# Side-chain changes in a nanobody designed against a NusA domain protein

The target is a transcription factor NusA N-terminal domain-containing protein from an Actinomycetota bacterium.

Target sequence: MKLGSDIKQAIESLALDKGVDVDSMYEALVSAFRSAYMRIPGAAEEARVTLDPDSGEITVYAQELDVDGNVIKEWEPDISDSDLEE

Starting nanobody, numbered sequentially along the chain: QVQLQESGGGLVQAGDSLRLSCAASGRTRSILLMGWFRQAPGKEREFVAGIGSEIVRTHYADFVKGRFTISRDNVKNTVYLQMNSLKPEDTAVYYCAAAVGPVTSLSEGEFDYWGQGTQVTVSS

The predicted pose of the binder on its target:
């Protein structure tokens, strides 16, 4: 999944206007995508989401943890962009 | 409770390439940034390159000048440093490092976990 360039520019402009670190705004977006994934029926119990700020690429990684919280398995789930709609 | 293991160091000639690897294990979900530092004999440890865990932004020291590239295999929790056009001045012990707290600078004091280091030696 990829952020459109106009959305990237809007986020970057808003961060500049509000005087906040742009990566803080991207972190909020990543958190929103993780929450959206977690609401999909059959979603893994844990997930990690990454964003490449240069390309705008967003990737979801499903995770399996042990009882101590260590990641023992991680994979890219078979989901569509429309499953992650706001 | 993060363990870092470097590999890929060695002896090479000036102009050669090398790729370093750093595998992270343990509580890796807490890592916000991973990177590389180096220390030549008699010098302080200095930042080389870093990459964010969630926001995959790369950072490079000025002396890199496009010769080194940091990347991450997100499935394997492994970070790579591709070092091209190596110079004798690049000779150092290279350390993998991970930060679990917010990083405001790229100084060694901001990093919480360290590997044992891998020697890179570049002969002229």
């Amino acid at each position: 999944m990829k952020l459109g360039s106009d959305i990237k520019q809007a986020i970057e402009s808003l961060a500049l206007d509000k005087g906040v670190d742009v990566d803080s705004m991207y972190e909020a977006l990543v958190s929103a995508f993780r929450s959206a994934y977690m609401r999909i029926p059959g979603a893994a119990e844990e997930a990690r989401v990454t964003l490449d700020p240069d390309s705008g690429e967003i990737t979801v990684y499903a995770q399996e943890l042990d009882v101590d919280g260590n990641v023992i398995k991680e994979w890219e789930p078979d989901i569509s962009d429309s499953d992650l709609e706001e | 409770q993060v363990q870092l293991q470097e590999s890929g160091g060695g002896l090479v000639q000036a102009g050669d390439s090398l790729r370093l690897s750093c595998a992270a294990s343990g509580r890796t979900r807490s890592i916000l940034l991973m990177g590389w530092f180096r220390q030549a004999p008699g010098k302080e440890r200095e930042f080389v390159a870093g990459i964010g865990s969630e926001i995959v932004r790369t950072h490079y020291a000025d002396f890199v000048k496009g010769r080194f590239t940091i990347s991450r295999d997100n499935v394997k929790n492994t970070v790579y440093l591709q070092m091209n056009s190596l110079k004798p001045e690049d000779t150092a012990v290279y350390y993998c490092a991970a930060a679990v707290g917010p990083v405001t600078s790229l100084s060694e004091g901001e990093f919480d976990y360290w590997g044992q280091g891998t020697q890179v030696t570049v002969s002229s």

All structures and binding effects described here are model predictions, and experiments might show otherwise.

(1) R27K, in the binder's CDR1, leaves predicted binding about the same. Arg27 donates a hydrogen bond to the backbone of target Asp68, and lysine makes the same bond. Either long, positively charged side chain seems able to fill this role. The starting sequence remains the best design so far.

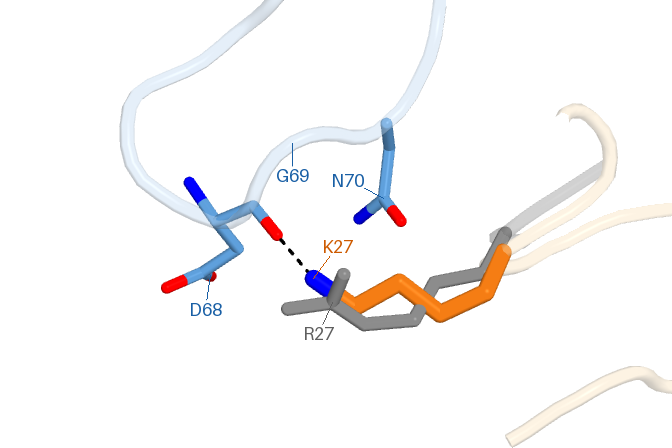
R27K near target Asp68, Gly69 and Asn70, with the old side chain in gray, the new one in orange and target residues in blue. In every panel, a dashed line is a polar contact in that particular model; the discussion ignores those that don't recur across predictions.

(2) The paired CDR1 changes T28N and R29G are disfavored by the calculation. Binder Thr28 only grazes target Val71, but Arg29 forms a salt bridge with target Glu46, hydrogen-bonds to Gln63 and lies against Leu65 and Val71. Neither replacement keeps a steady contact. Removing the arginine side chain is the likelier cause, although the two effects cannot be separated, and both changes are dropped.

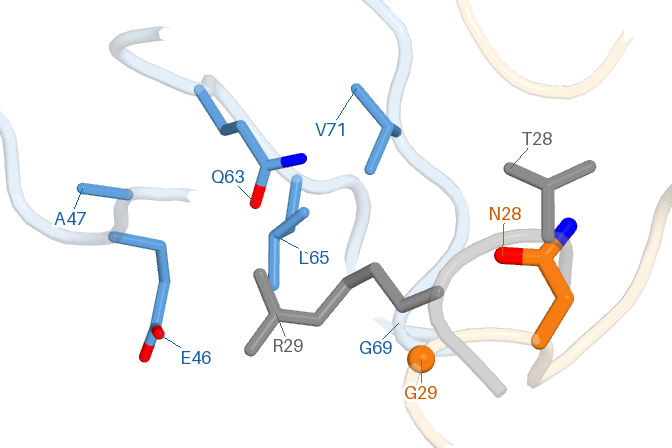
T28N and R29G with target Glu46, Gln63, Leu65 and Val71.

(3) With S53I, in CDR2, predicted affinity is essentially unchanged. Serine and isoleucine alike make only glancing contact with Arg48 and Thr50 on a target strand, while binder Val56 loses its packing against Thr50. The added hydrophobic bulk apparently finds nothing to fill, so serine stays.

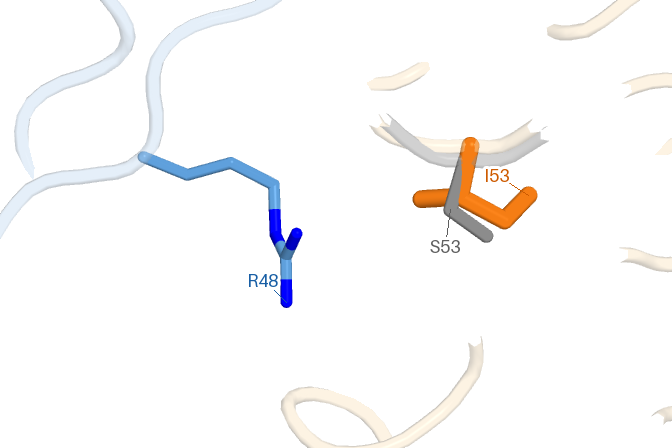
S53I beside target Arg48.

(4) R27A makes no appreciable difference to predicted binding. The binder's hydrogen bond to the backbone of target Asp68 disappears, and the alanine backbone bonds to target Asn70 instead. Since a methyl group does about as well as arginine or lysine, the long side chain seems to contribute little in this arrangement of CDR1. The change is not kept.

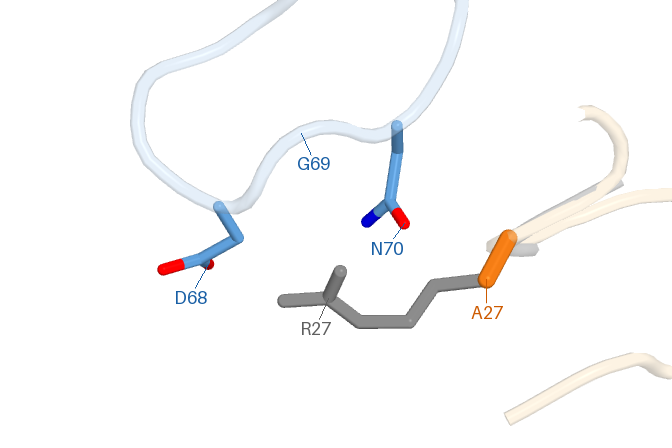
R27A with target Asp68, Gly69 and Asn70.

(5) The G26F variant is predicted to bind more weakly. Binder Gly26, in CDR1, just brushes Asn70 and Val71 in a target loop. Phenylalanine rests against Asn70, but binder Arg29 loses both its hydrogen bond to target Gln63 and its contact with Leu65. The large ring may gain its own contact at the cost of displacing the rest of CDR1, and glycine is retained.

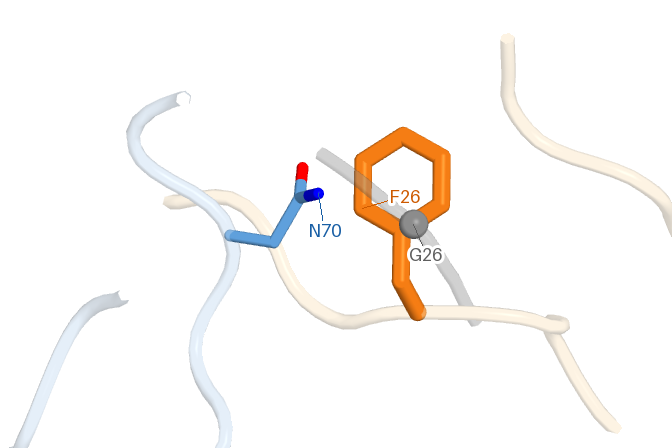
G26F next to target Asn70.

(6) For R29N, predicted binding is stronger. Asparagine gives up the arginine's salt bridge with target Glu46 and its packing against Leu65 and Val71, keeping only the hydrogen bond to Gln63, while binder Arg27 gains contact with target Gly69. The lost contacts make this result hard to explain, though a compact amide may reach Gln63 while letting CDR1 settle more comfortably. This variant becomes the best design so far.

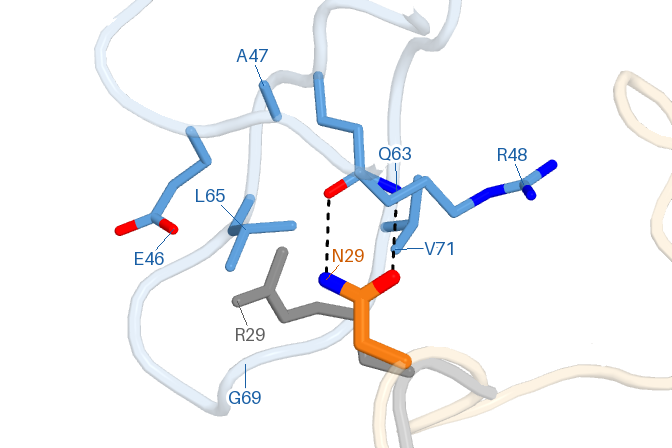
R29N among target Glu46, Arg48, Gln63, Leu65 and Val71.

(7) R57I, in CDR2, is expected to hurt binding greatly. Binder Arg57 lies against target Asp23 and Pro53 and forms a salt bridge with Asp23, which sits on a helix. With isoleucine, the nanobody can no longer be placed reliably on the target. A short, branched hydrocarbon has neither the reach nor the charge to pair with aspartate, which suggests that this salt bridge anchors the complex. Arginine stays.

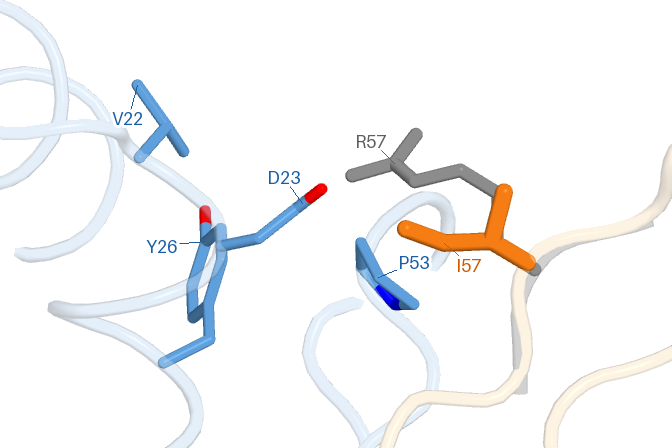
R57I with target Val22, Asp23, Tyr26 and Pro53.

(8) Together, G26P and R27K give higher predicted affinity. Binder Pro26 now sits against target Asn70. Lys27 exchanges the arginine's contacts with target Asp68, Gly69 and Asn70 for a backbone-to-backbone hydrogen bond with Val71, packing against that valine, and a salt bridge with Glu74. Binder Asn29 also meets target Arg48, and framework Asn74 moves its hydrogen bond from target Tyr61 to Glu74. R27K alone was neutral in an earlier background, so proline may shape the loop in a way that lysine can exploit, but proline is never tested alone. Both changes are carried forward.

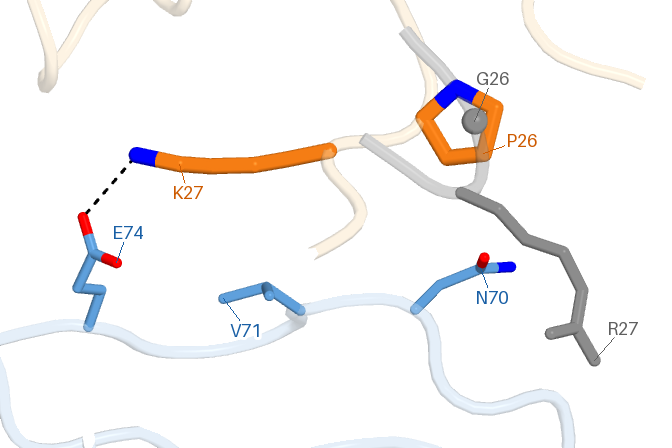
G26P and R27K with target Asn70, Val71 and Glu74, the old binder overlaid on the new pose.

(9) Combining the reversion P26G with E54L in CDR2 lowers predicted affinity. Binder Lys27 loses its contacts with target Val71 and Glu74 and returns to the backbone of Asp68, consistent with proline holding CDR1 in place. Leu54 keeps the backbone hydrogen bond to target Leu51 but lacks the glutamate's contact with Val30 and its salt bridge with Arg48, although binder Ile55 gains contact with Leu51. Either change could account for the decline, and neither is adopted.

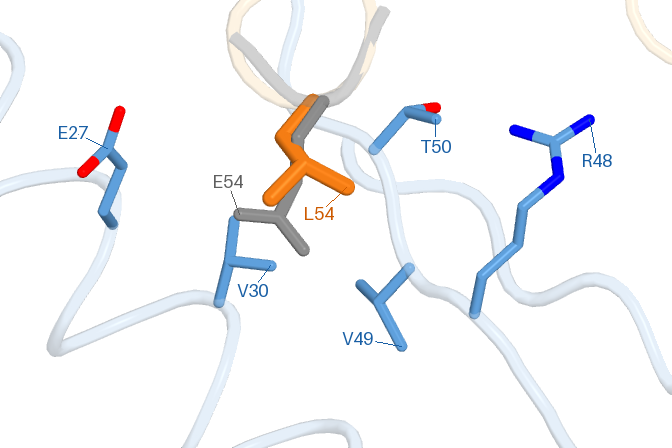
E54L with target Glu27, Val30, Arg48, Val49 and Thr50.

(10) A variant carrying E54V and R57Y is strongly disfavored by the calculation. No trustworthy binding arrangement emerges, so the new side chains have no contacts to interpret. The pair removes two of the binder's salt bridges, from Glu54 to target Arg48 and from Arg57 to target Asp23. Given the result with R57I, losing the arginine could suffice, and valine cannot be judged separately. Both are discarded.

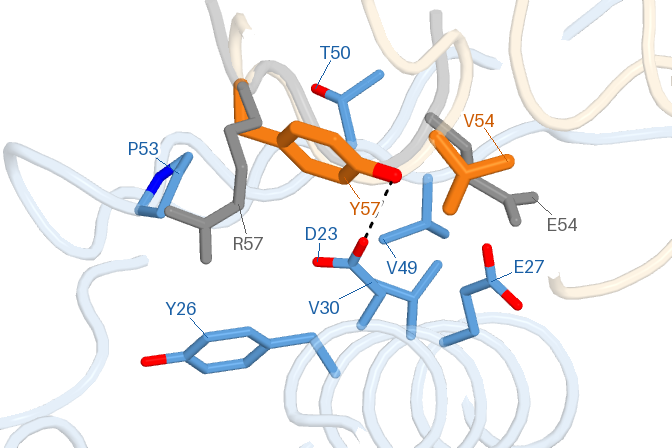
E54V and R57Y with target Asp23, Tyr26, Glu27, Val30, Thr50 and Pro53.

(11) E54I on its own has little effect on predicted binding. Isoleucine loses the salt bridge with target Arg48 but lies against both that residue and Val30, and preserves the backbone bond to Leu51. Elsewhere, binder Ile55 gains contact with target Leu51 and binder Asn74 hydrogen-bonds to Arg48, while binder Asn29 leaves Arg48 and Lys27 comes near its like charge. These shifts appear to balance, implying that position 54 does not need a negative charge. Glutamate remains.

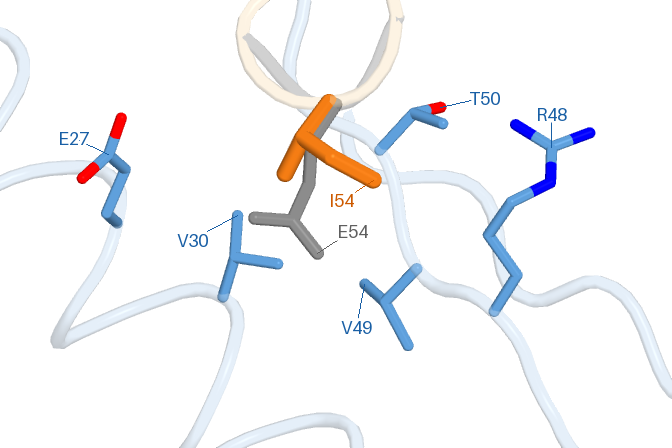
E54I with target Glu27, Val30, Arg48, Val49 and Thr50.

(12) With T28W, predicted binding is much weaker. Like the threonine it replaces, the tryptophan only skims the target loop around Asn70 and Val71. Its neighbors, however, shift toward target Asp68: binder Pro26 leaves Asn70, and Lys27 loses its backbone bond and packing with Val71. Binder Glu54 also approaches the like charge of target Glu27. The bulky indole seems to push CDR1 out of register while offering little in return, so threonine is kept.

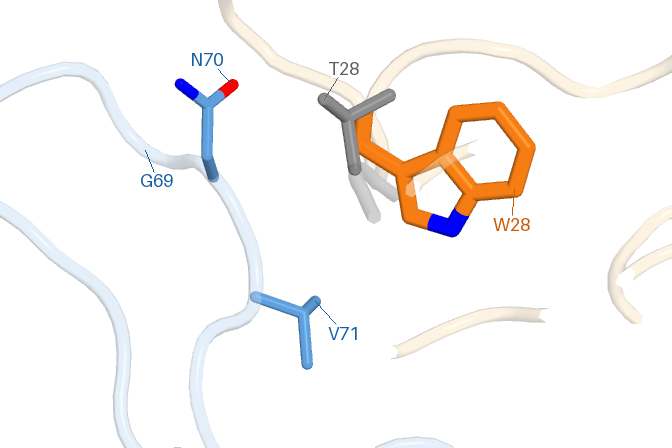
T28W beside target Gly69, Asn70 and Val71.

(13) The variant with L32R in CDR1 and V56L in CDR2 is predicted to bind more tightly. Binder Leu32 has no lasting target contact, and arginine comes only marginally within reach of target Glu27. Leu56 keeps the valine's backbone bond and packing with target Leu51 and extends across Thr50 and Asp52. The backbone of binder Ser53 gains a hydrogen bond to target Arg48, while Asn29 loses contact with it. Fuller coverage of the strand by leucine is a plausible explanation, though arginine may add attraction to the acidic helix. The pair enters the best design so far.

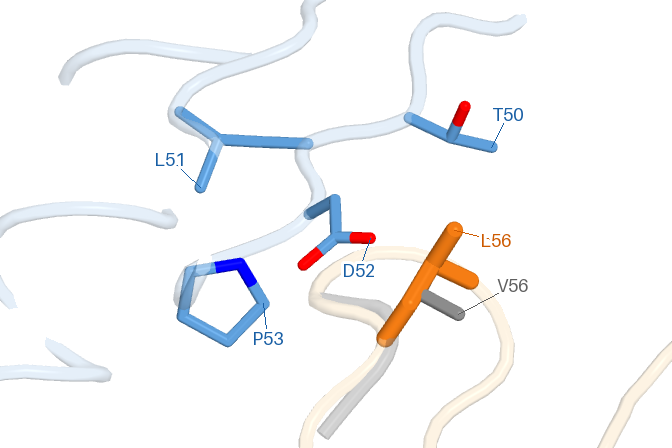
V56L with target Thr50, Leu51, Asp52 and Pro53.

(14) K27D with S53I brings a large fall in predicted affinity. Binder Asp27 holds none of the lysine's contacts with target Val71 and Glu74, and Ile53 lacks the serine's backbone bond to Arg48. Binder Arg57 stops packing against target Asp23, and framework Asn74 trades target Tyr61 and Glu74 for Arg48. Since S53I was neutral earlier, placing a negative charge near target Glu74 is the more likely culprit, although the background now differs. Neither change is retained.

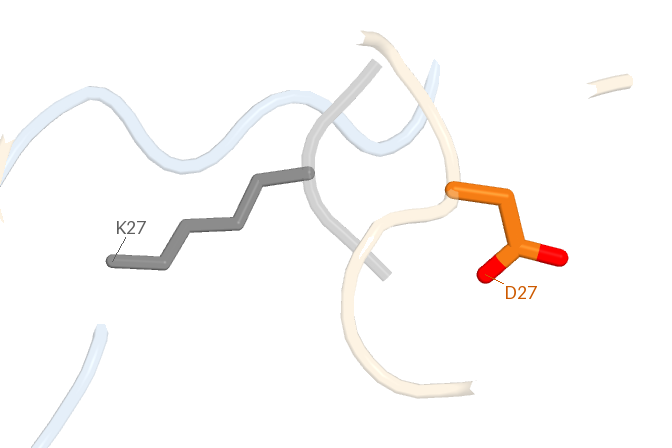
K27D, with the old binder overlaid on the new pose and no target residue near enough to be drawn.

(15) The calculation heavily disfavors E54D. Binder Glu54 rests against target Val30 and pairs its backbone with Leu51, whereas the aspartate variant yields no dependable model of the complex. Because isoleucine was tolerated here, preserving the charge appears to matter less than offering nonpolar surface to Val30. Aspartate, one methylene shorter, may instead hold its carboxylate too close to that surface. Glutamate is kept.

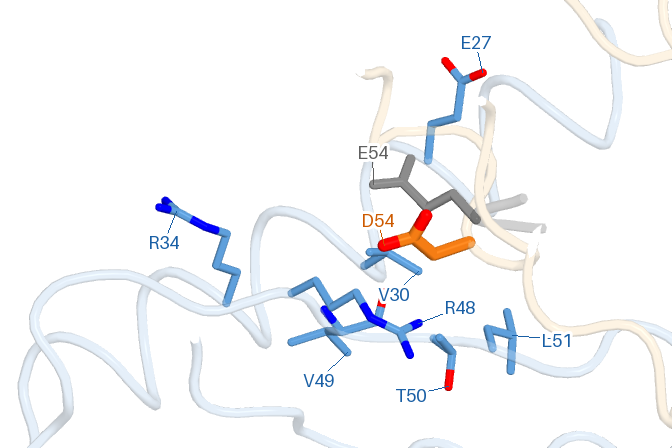
E54D with target Glu27, Val30, Arg34, Arg48, Thr50 and Leu51.

(16) N29S combined with R57L is predicted to bind far more weakly. The changes replace the binder side chains that bond to target Gln63 and Asp23, and the position of the nanobody becomes uncertain. Serine's share is unknown, but leucine joins isoleucine and tyrosine as an uncharged replacement for Arg57 that accompanies the loss of a well-defined complex. The pair is set aside.

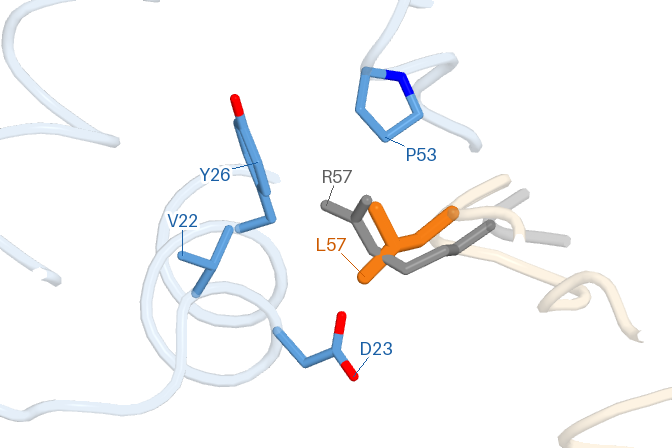
R57L with target Val22, Asp23, Tyr26 and Pro53.

(17) N29V and R32Y together are expected to hurt binding substantially. Valine cannot make the asparagine's side-chain hydrogen bond and only brushes target Gln63. Binder Tyr32 gains a hydrogen bond to target Glu27 but removes a positive charge near it, and framework Asn74 loses its bond to target Glu74. The new bond evidently does not compensate, though the loss cannot be assigned to either change alone. Both are dropped.

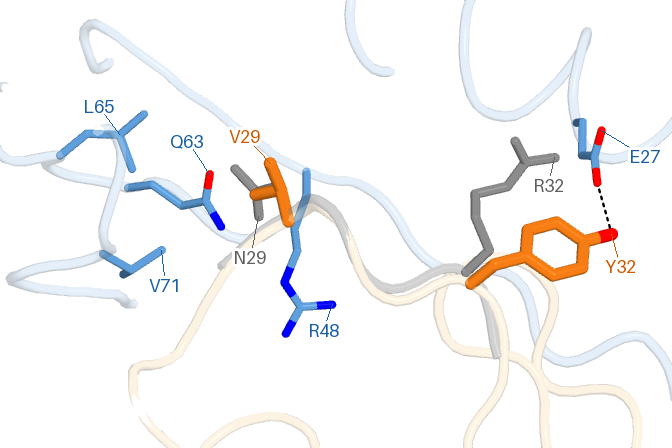
N29V and R32Y with target Glu27, Arg48, Gln63, Leu65 and Val71.

The best design overall is variant 13, which carries G26P, R27K, R29N, L32R and V56L. Its predicted binding is much stronger than that of the starting nanobody, and its interface is modelled with confidence.

Final sequence: QVQLQESGGGLVQAGDSLRLSCAASPKTNSIRLMGWFRQAPGKEREFVAGIGSEILRTHYADFVKGRFTISRDNVKNTVYLQMNSLKPEDTAVYYCAAAVGPVTSLSEGEFDYWGQGTQVTVSS

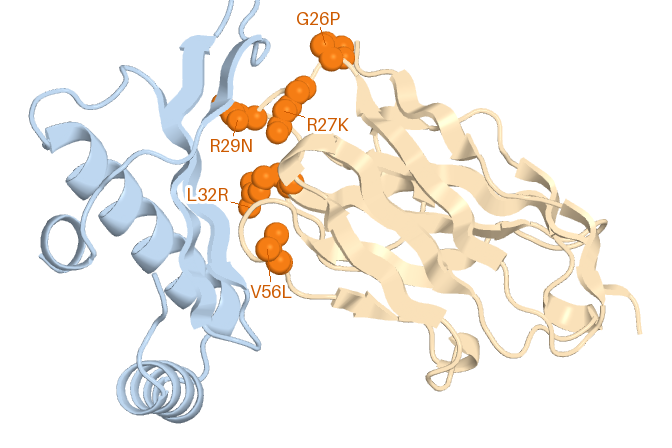
The whole final complex, with the target in pale blue, the binder in pale orange and side chains that differ from the start as orange spheres.

The predictions favor a binder whose CDR2 pairs with the target strand at Leu51, through the backbones of positions 54 and 56, and reaches the adjoining helix. Arginine is preferred at binder position 57, opposite target Asp23. Position 54 suits a side chain that can lie against target Val30, such as glutamate or isoleucine. Binder Ile55, never varied, covers target Asp23, Tyr26, Glu27 and Pro53, while leucine at 56 spans Thr50 to Asp52 and is favored together with arginine at 32.

In CDR1, the predictions favor proline at 26 together with lysine at 27, engaging target Asn70, Val71 and Glu74, and a compact hydrogen-bonding asparagine at 29 for target Gln63. Framework Asn74 supports this region through target Tyr61 and Glu74. The changes to avoid, according to the calculation, are large aromatic residues at binder positions 26 and 28, aspartate at 54, uncharged replacements for Arg57 and, on the less direct evidence of paired changes, a negative charge at 27 or a residue at 29 that cannot bond to target Gln63.